Substitutions in a minibinder against O-acetyl-ADP-ribose deacetylase

The target is a bacterial O-acetyl-ADP-ribose deacetylase: MITVRKGDITREDTEAIVNAANTGLKGGGGVDGAIHRAAGPGVMDECRRIGRCPTGEAVITGSGRLRAKKIIHTVGPIWRGGGQHEPELLQSAYRNSFKLARENGIRSISFPAISTGVYGYPKKEAAGIAVRVGYEFEKDFDEIRFICFSDEDLKIYQEILNNR

The starting binder is: DEFMKRALKVGERVIEGVPLDEDEKTLVEAIFARLSQRLRKKEPNITLEEFDKEMEKYYKEVTKLAEKGLLKKYFSQDDPESNKRLDKIVKL

Structure prediction before any mutation:
């Protein structure tokens, strides 16, 4: 079952949440910062031991103080106009997150928007990729949630889901 | 395209000139990609020479923010304040 809602990903009760990370796994602002602040320092210690996560790939850590049991950290592309394989890289970030969750026995997963803030991926195109990959993995999970920050994002995801 | 290449090169100058962590370096790259897009949307017929002149203004402003440690405060993936900041910079 694929659902979309407006909310705070750090409060999600799915077995895993996904973090929109950077390649250095160093934390940051936005969702990344909120996740690390809510989880506590152990997650950053795990990130440091992993070292790096290339764009389009994913790694898994514990969740510290979060309700979720695991965090999957993935890195989406910076939008440079579309000619630098950005669609394939964003698709890979979603696919590798789902694959890693499945390999770890995870049955429910929550995603933030990936690459759509200052990274600049066009919102409709990014949501289309997210939902399309979600359909690809729908049978492997009890629940797939897309957690939106804004009403604009929520409307975009709802329109895509309604037009299945 | 050539405009995007030039903008990203200006971002590299910020990265080389200010001690930044990896997330801040990524933000600088993203910021200049967005500034390039916004300037070209505002001025569709801008020449490369005019573009470089505007990018130099943006270099100075982004460098100030980076030196003050304000990049992570003002720029994030899902924050509408990032858009306000980008618009403010383009109007310089």

All structures and binding effects here come from computation rather than measurement.

What happens when the starting binder takes R34Q, Q77S and D78S together?

Prediction: A large gain. In binder helix 2, Q34 keeps only one of arginine's hydrogen bonds, to the backbone of target W79. In a binder loop, S77 gives up contact with target A20 but extends its backbone bonding from G117 to T116 and Y119. Binder position 78, previously in only faint contact, now bonds to the target backbone at A113, S115 and G117, and to T116. Small serines may let the loops fit closely, though no substitution can be credited alone. This mutant becomes the baseline.

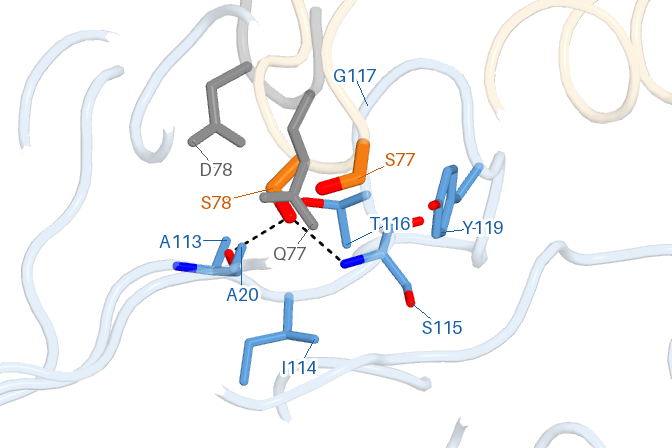
Binder Q77S and D78S near target A113 to G117 and Y119, with old side chains gray, new ones orange and target residues blue. The close-ups each come from a single predicted structure, whose polar contacts are dashed; the description keeps to bonds found in a majority of the models.

How does P80L, in binder helix 5, compare with this baseline?

Prediction: Binding is much weaker. Proline only grazes target T116, G117, K123 and D153, and leucine finds no stable partner. The binder shifts, losing backbone bonds from its S76 and S77 to target V118 and G117. Proline's rigidity may help position the preceding loop.

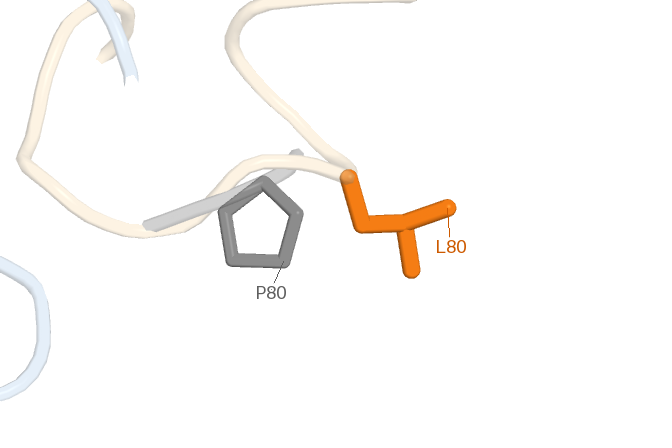
Binder P80L, with the old binder overlaid on the new pose and no target residue near enough to draw.

What about P80K at the same binder position?

Prediction: A large loss. Lysine forms no lasting contact, even with acidic target D153. The binder again moves and loses the same backbone bonds. Similar results from greasy and charged replacements suggest that removing proline is the problem.

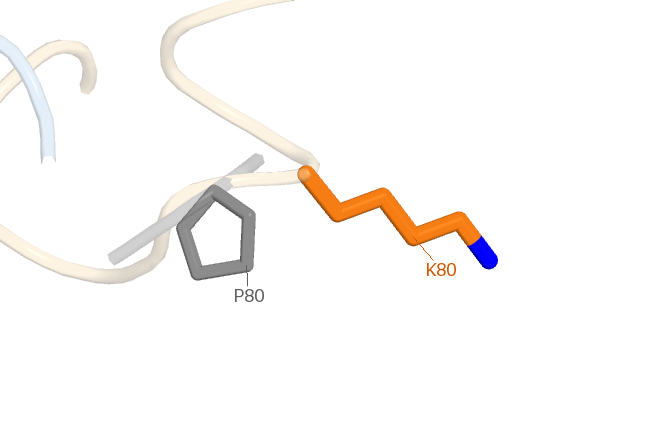
Binder P80K, with the old binder overlaid on the new pose and no target residue within drawing range.

What does L27E do in binder helix 2?

Prediction: It is very harmful. Leucine brushes target V118, whereas glutamate has no consistent contact, and the bond from binder D23 to target N22 disappears. A charge may be poorly tolerated beside this hydrophobic patch.

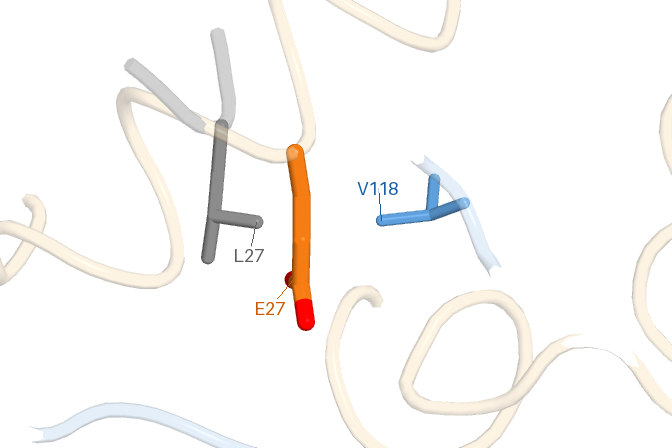
Binder L27E beside target V118.

How does the binder fare with M4Q, P80L and L86F?

Prediction: Binding is far weaker, and no reliable binding arrangement emerges. In the baseline, binder M4 in helix 1 lightly touches target R80, and binder L86 in helix 5 rests against target V118. P80L was damaging alone and could account for the result, leaving the other two effects unknown.

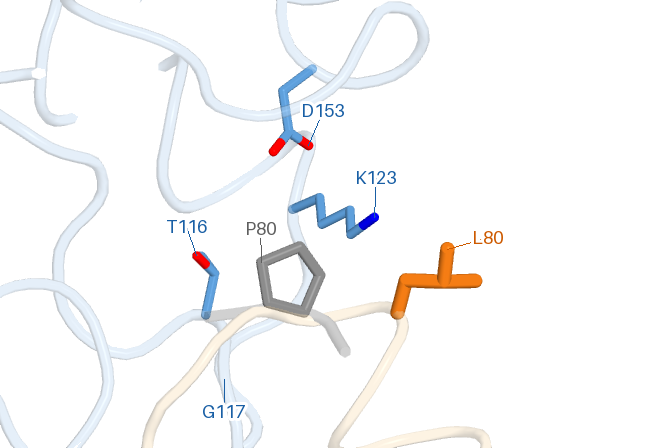
Binder P80L, overlaid on the earlier design's pose, near target T116, G117, K123 and D153.

What follows from S77G in the binder loop?

Prediction: The loss is large. Serine lies against target Y119 and makes backbone bonds to T116, G117 and Y119, while glycine only skims this stretch. Glycine has the same backbone bonding groups, so its flexibility may be what loosens the pairing.

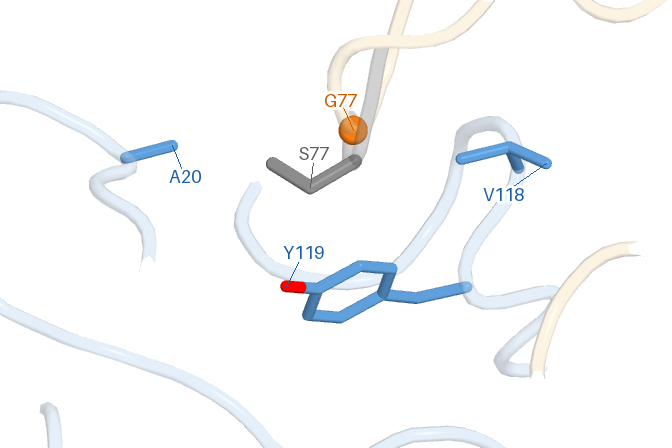
Binder S77G with target A20, V118 and Y119.

What is the effect of A30I in binder helix 2?

Prediction: Binding is much weaker. Alanine nestles against target I78, V118 and Y119, and with isoleucine the binder cannot be placed with confidence. The site probably lacks room for a bigger side chain, even a hydrophobic one.

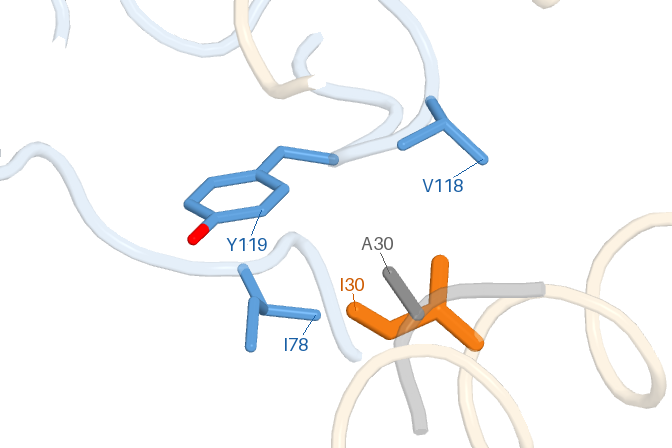
Binder A30I among target I78, V118 and Y119.

How do the binder substitutions A30L, K72L and S78V work together?

Prediction: They are very harmful, leaving no dependable model of the complex. Leucine again adds bulk at binder position 30. Binder K72, in helix 4, had lain against target G28, and valine lacks the hydroxyl with which binder S78 bonded to the backbone of target A113 and S115. Any of these could contribute.

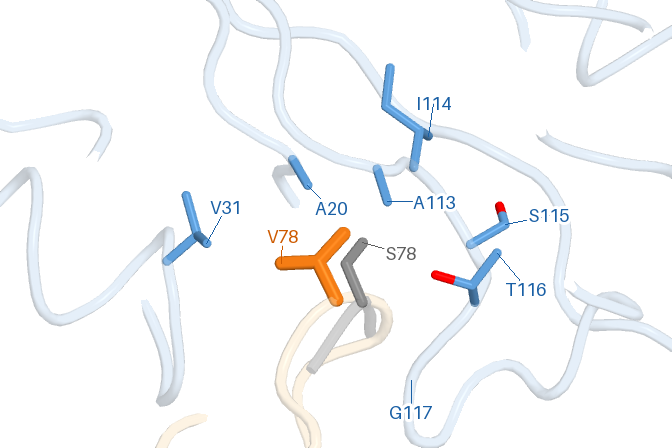
Binder S78V near target A20, V31 and A113 to G117.

What does T26Q change in binder helix 2?

Prediction: A gain. Threonine simply rests on target Y119. The longer glutamine hydrogen-bonds to Y119 and to both the side chain and backbone of target T23, and binder E22 also picks up a bond to T23. The amide's reach seems to suit these polar groups. T26Q joins the baseline.

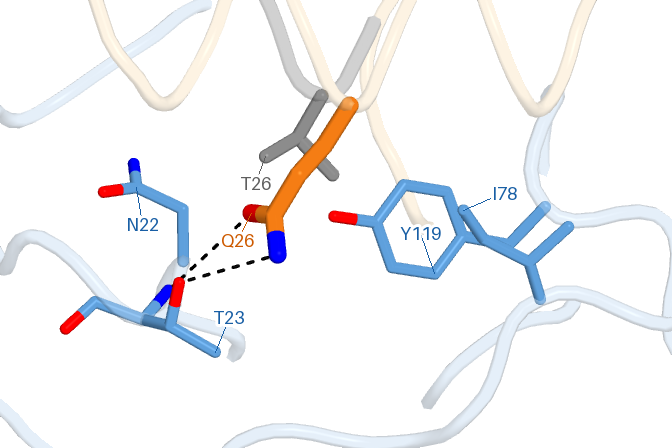
Binder T26Q with target N22, T23, I78 and Y119.

How does R38K, also in binder helix 2, turn out?

Prediction: Binding is stronger. Neither arginine nor lysine holds a contact with the target. Elsewhere, binder S77 trades a backbone bond to target Y119 for one to T116, and binder S78 loses contacts with target I114 and S115. These changes do not explain the gain. R38K is carried forward.

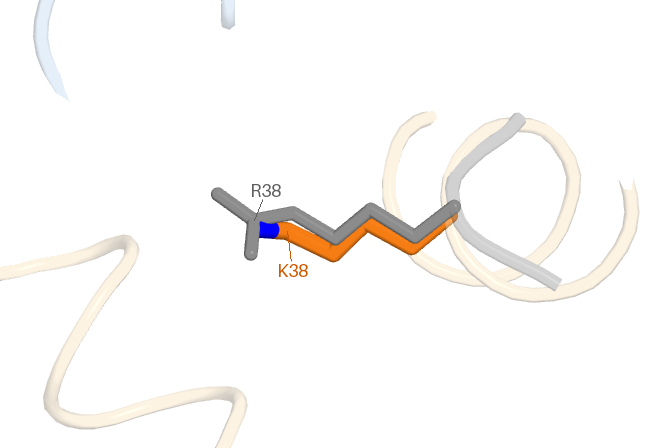
Binder R38K, with no target residue close enough to show.

What comes of D21N, E22F and L27K in the binder?

Prediction: A large loss. Binder position 21, in a loop, loses touch with target K26. In helix 2, F22 spreads over target N22, T23, G24 and K26 but sacrifices glutamate's hydrogen bond to T23 and salt bridge to R52. Binder K27 grazes target G28 and G29 instead of V118 and Y119. Removing two acids and adding a base may suit this positively charged edge poorly, but the effects cannot be separated.

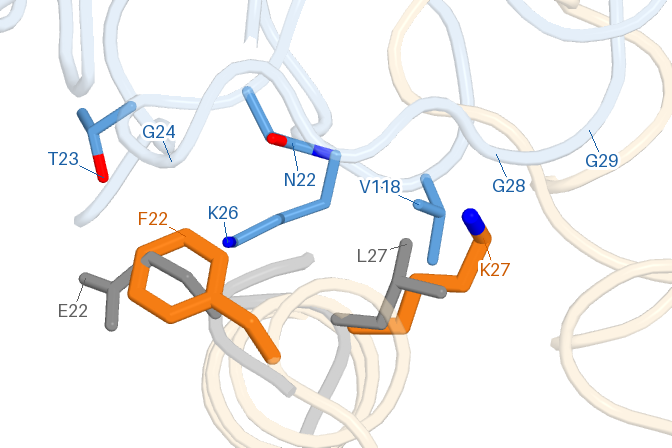
Binder E22F and L27K near target N22, T23, G24, K26, G28, G29 and V118.

What does the binder's K72S substitution do?

Prediction: It is very harmful. Lysine reaches from helix 4 to bond with the backbone of target G27 and lie along G28. Serine makes only glancing contact with G28 and G29, and is probably too short to grip this glycine-rich loop.

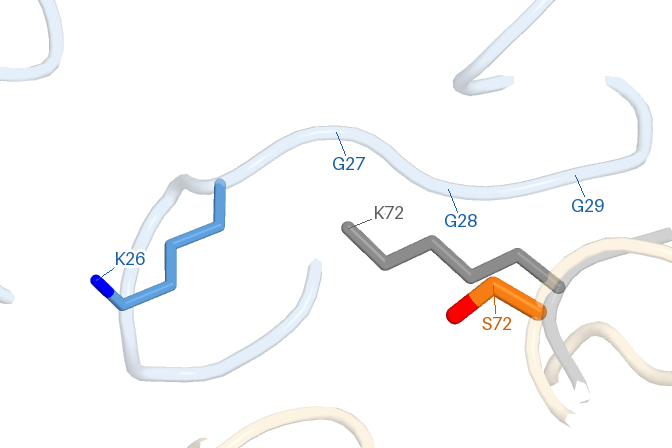
Binder K72S beside target K26 to G29.

How does a mutant with L8E, D21S and P80D compare?

Prediction: Binding is far weaker. In binder helix 1, E8 replaces leucine's packing on target R80 with a salt bridge, while binder S21 loses target K26. Binder D80 exchanges proline's contact with target F149 for a salt bridge to K123, but sits near acidic E152 and D153. Repulsion and the missing proline may outweigh the new charge pairs, though neither is isolated here.

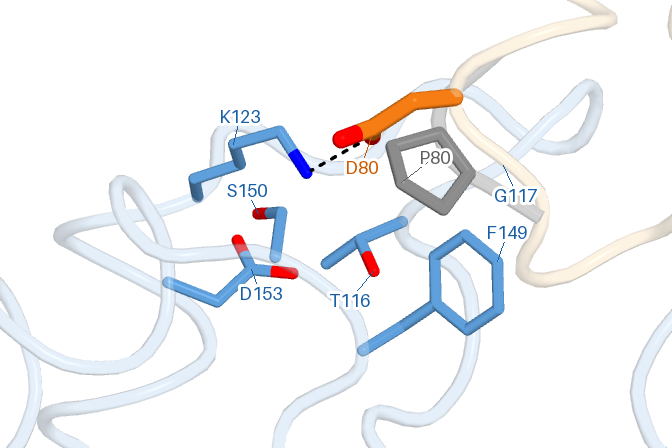
Binder P80D near target T116, G117, K123, F149, S150 and D153.

What happens with D79Y in the binder loop?

Prediction: The loss is large. Aspartate only brushes target G117, V118 and F149, whereas tyrosine presses against G30, V31 and F149. However, binder N83 loses its bond to the backbone of target G117. The ring may gain its contacts by disturbing the surrounding fit.

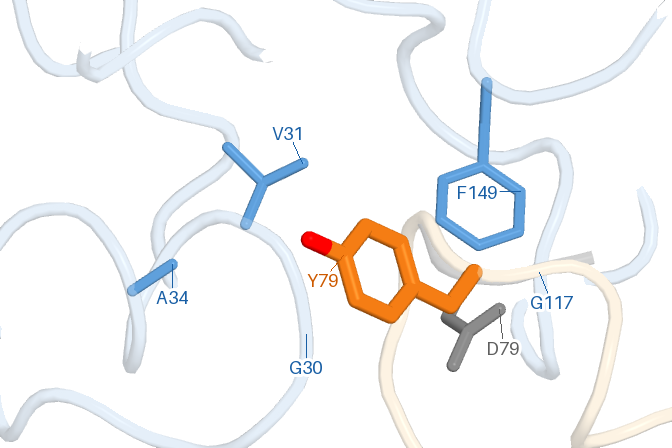
Binder D79Y with target G30, V31, A34, G117 and F149.

What do D23S, I31L and S78M do to the binder?

Prediction: Together they are very harmful. In binder helix 2, S23 keeps the bond to target N22 and adds one to the G27 backbone, and L31 sits more firmly on target V118. Binder M78 fills space by target A20, V31 and P112 to I114, where serine now makes only light contact. Yet binder S77 and N83 lose their bonds to the backbone of target T116 and G117. Methionine may push the loops apart, but it is not tested alone.

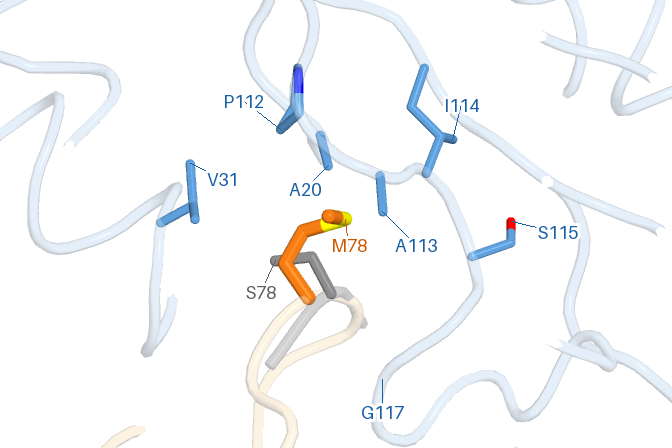
Binder S78M near target A20, V31, P112 to S115 and G117.

What is the result of F75W in the binder loop?

Prediction: Binding is weaker, though less drastically than in the other losses. Both rings lie against target V118, and binder L86 also comes into contact with that valine. The larger ring finds no new partner, and the contacts offer no clear reason for the loss.

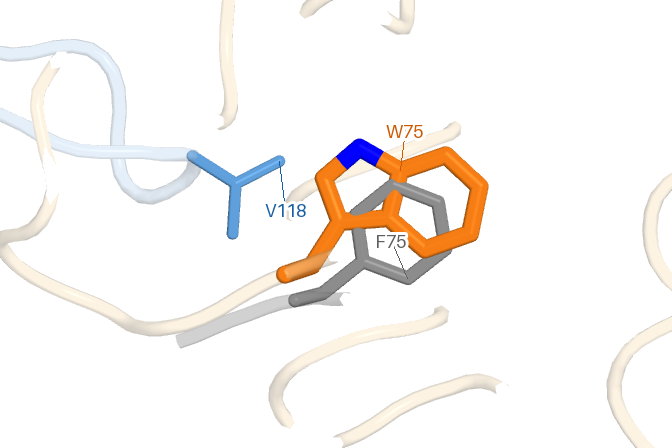
Binder F75W against target V118.

The best design carries T26Q, R34Q, R38K, Q77S and D78S, and its predicted binding is much stronger than that of the starting binder: DEFMKRALKVGERVIEGVPLDEDEKQLVEAIFAQLSQKLRKKEPNITLEEFDKEMEKYYKEVTKLAEKGLLKKYFSSSDPESNKRLDKIVKL

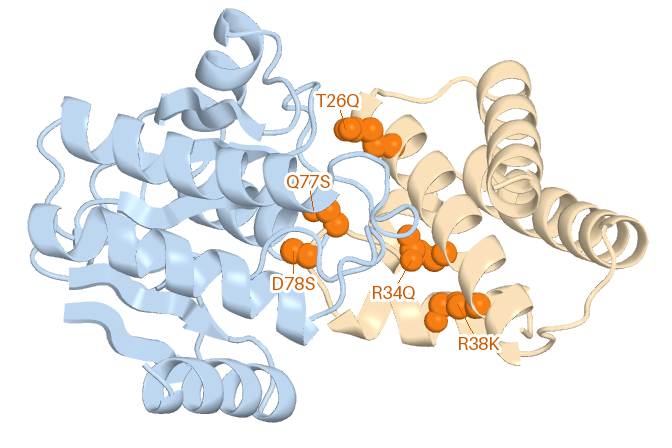
The final complex, with the target pale blue, the binder pale orange and side chains that differ from the start as orange spheres.

The predictions favor a binder whose loop pairs closely with the backbone of target T116 to V118. That means keeping serines at binder positions 76 to 78, with D79 and P80 following and N83 bonding to target G117. Target V118 is covered by binder F75 and by a small A30, which also meets target I78 and Y119.

Around this center, the predictions favor polar side chains with reach: binder Q26 for target T23, Q34 and Q37 for target W79, and K72 for the backbone of target G27. Acidic binder E22 and E29 pair with target R52 and R80, and binder D23 bonds to target N22. Lysine is preferred to arginine at binder position 38, for reasons that remain unclear.

The changes to avoid are extra bulk at binder positions 30, 75 and 79 and probably 78, glycine at 77, a charge at 27, a short side chain at 72 and replacement of P80. Added packing or salt bridges do not by themselves bring a predicted gain, especially when the bonds to the target backbone are lost.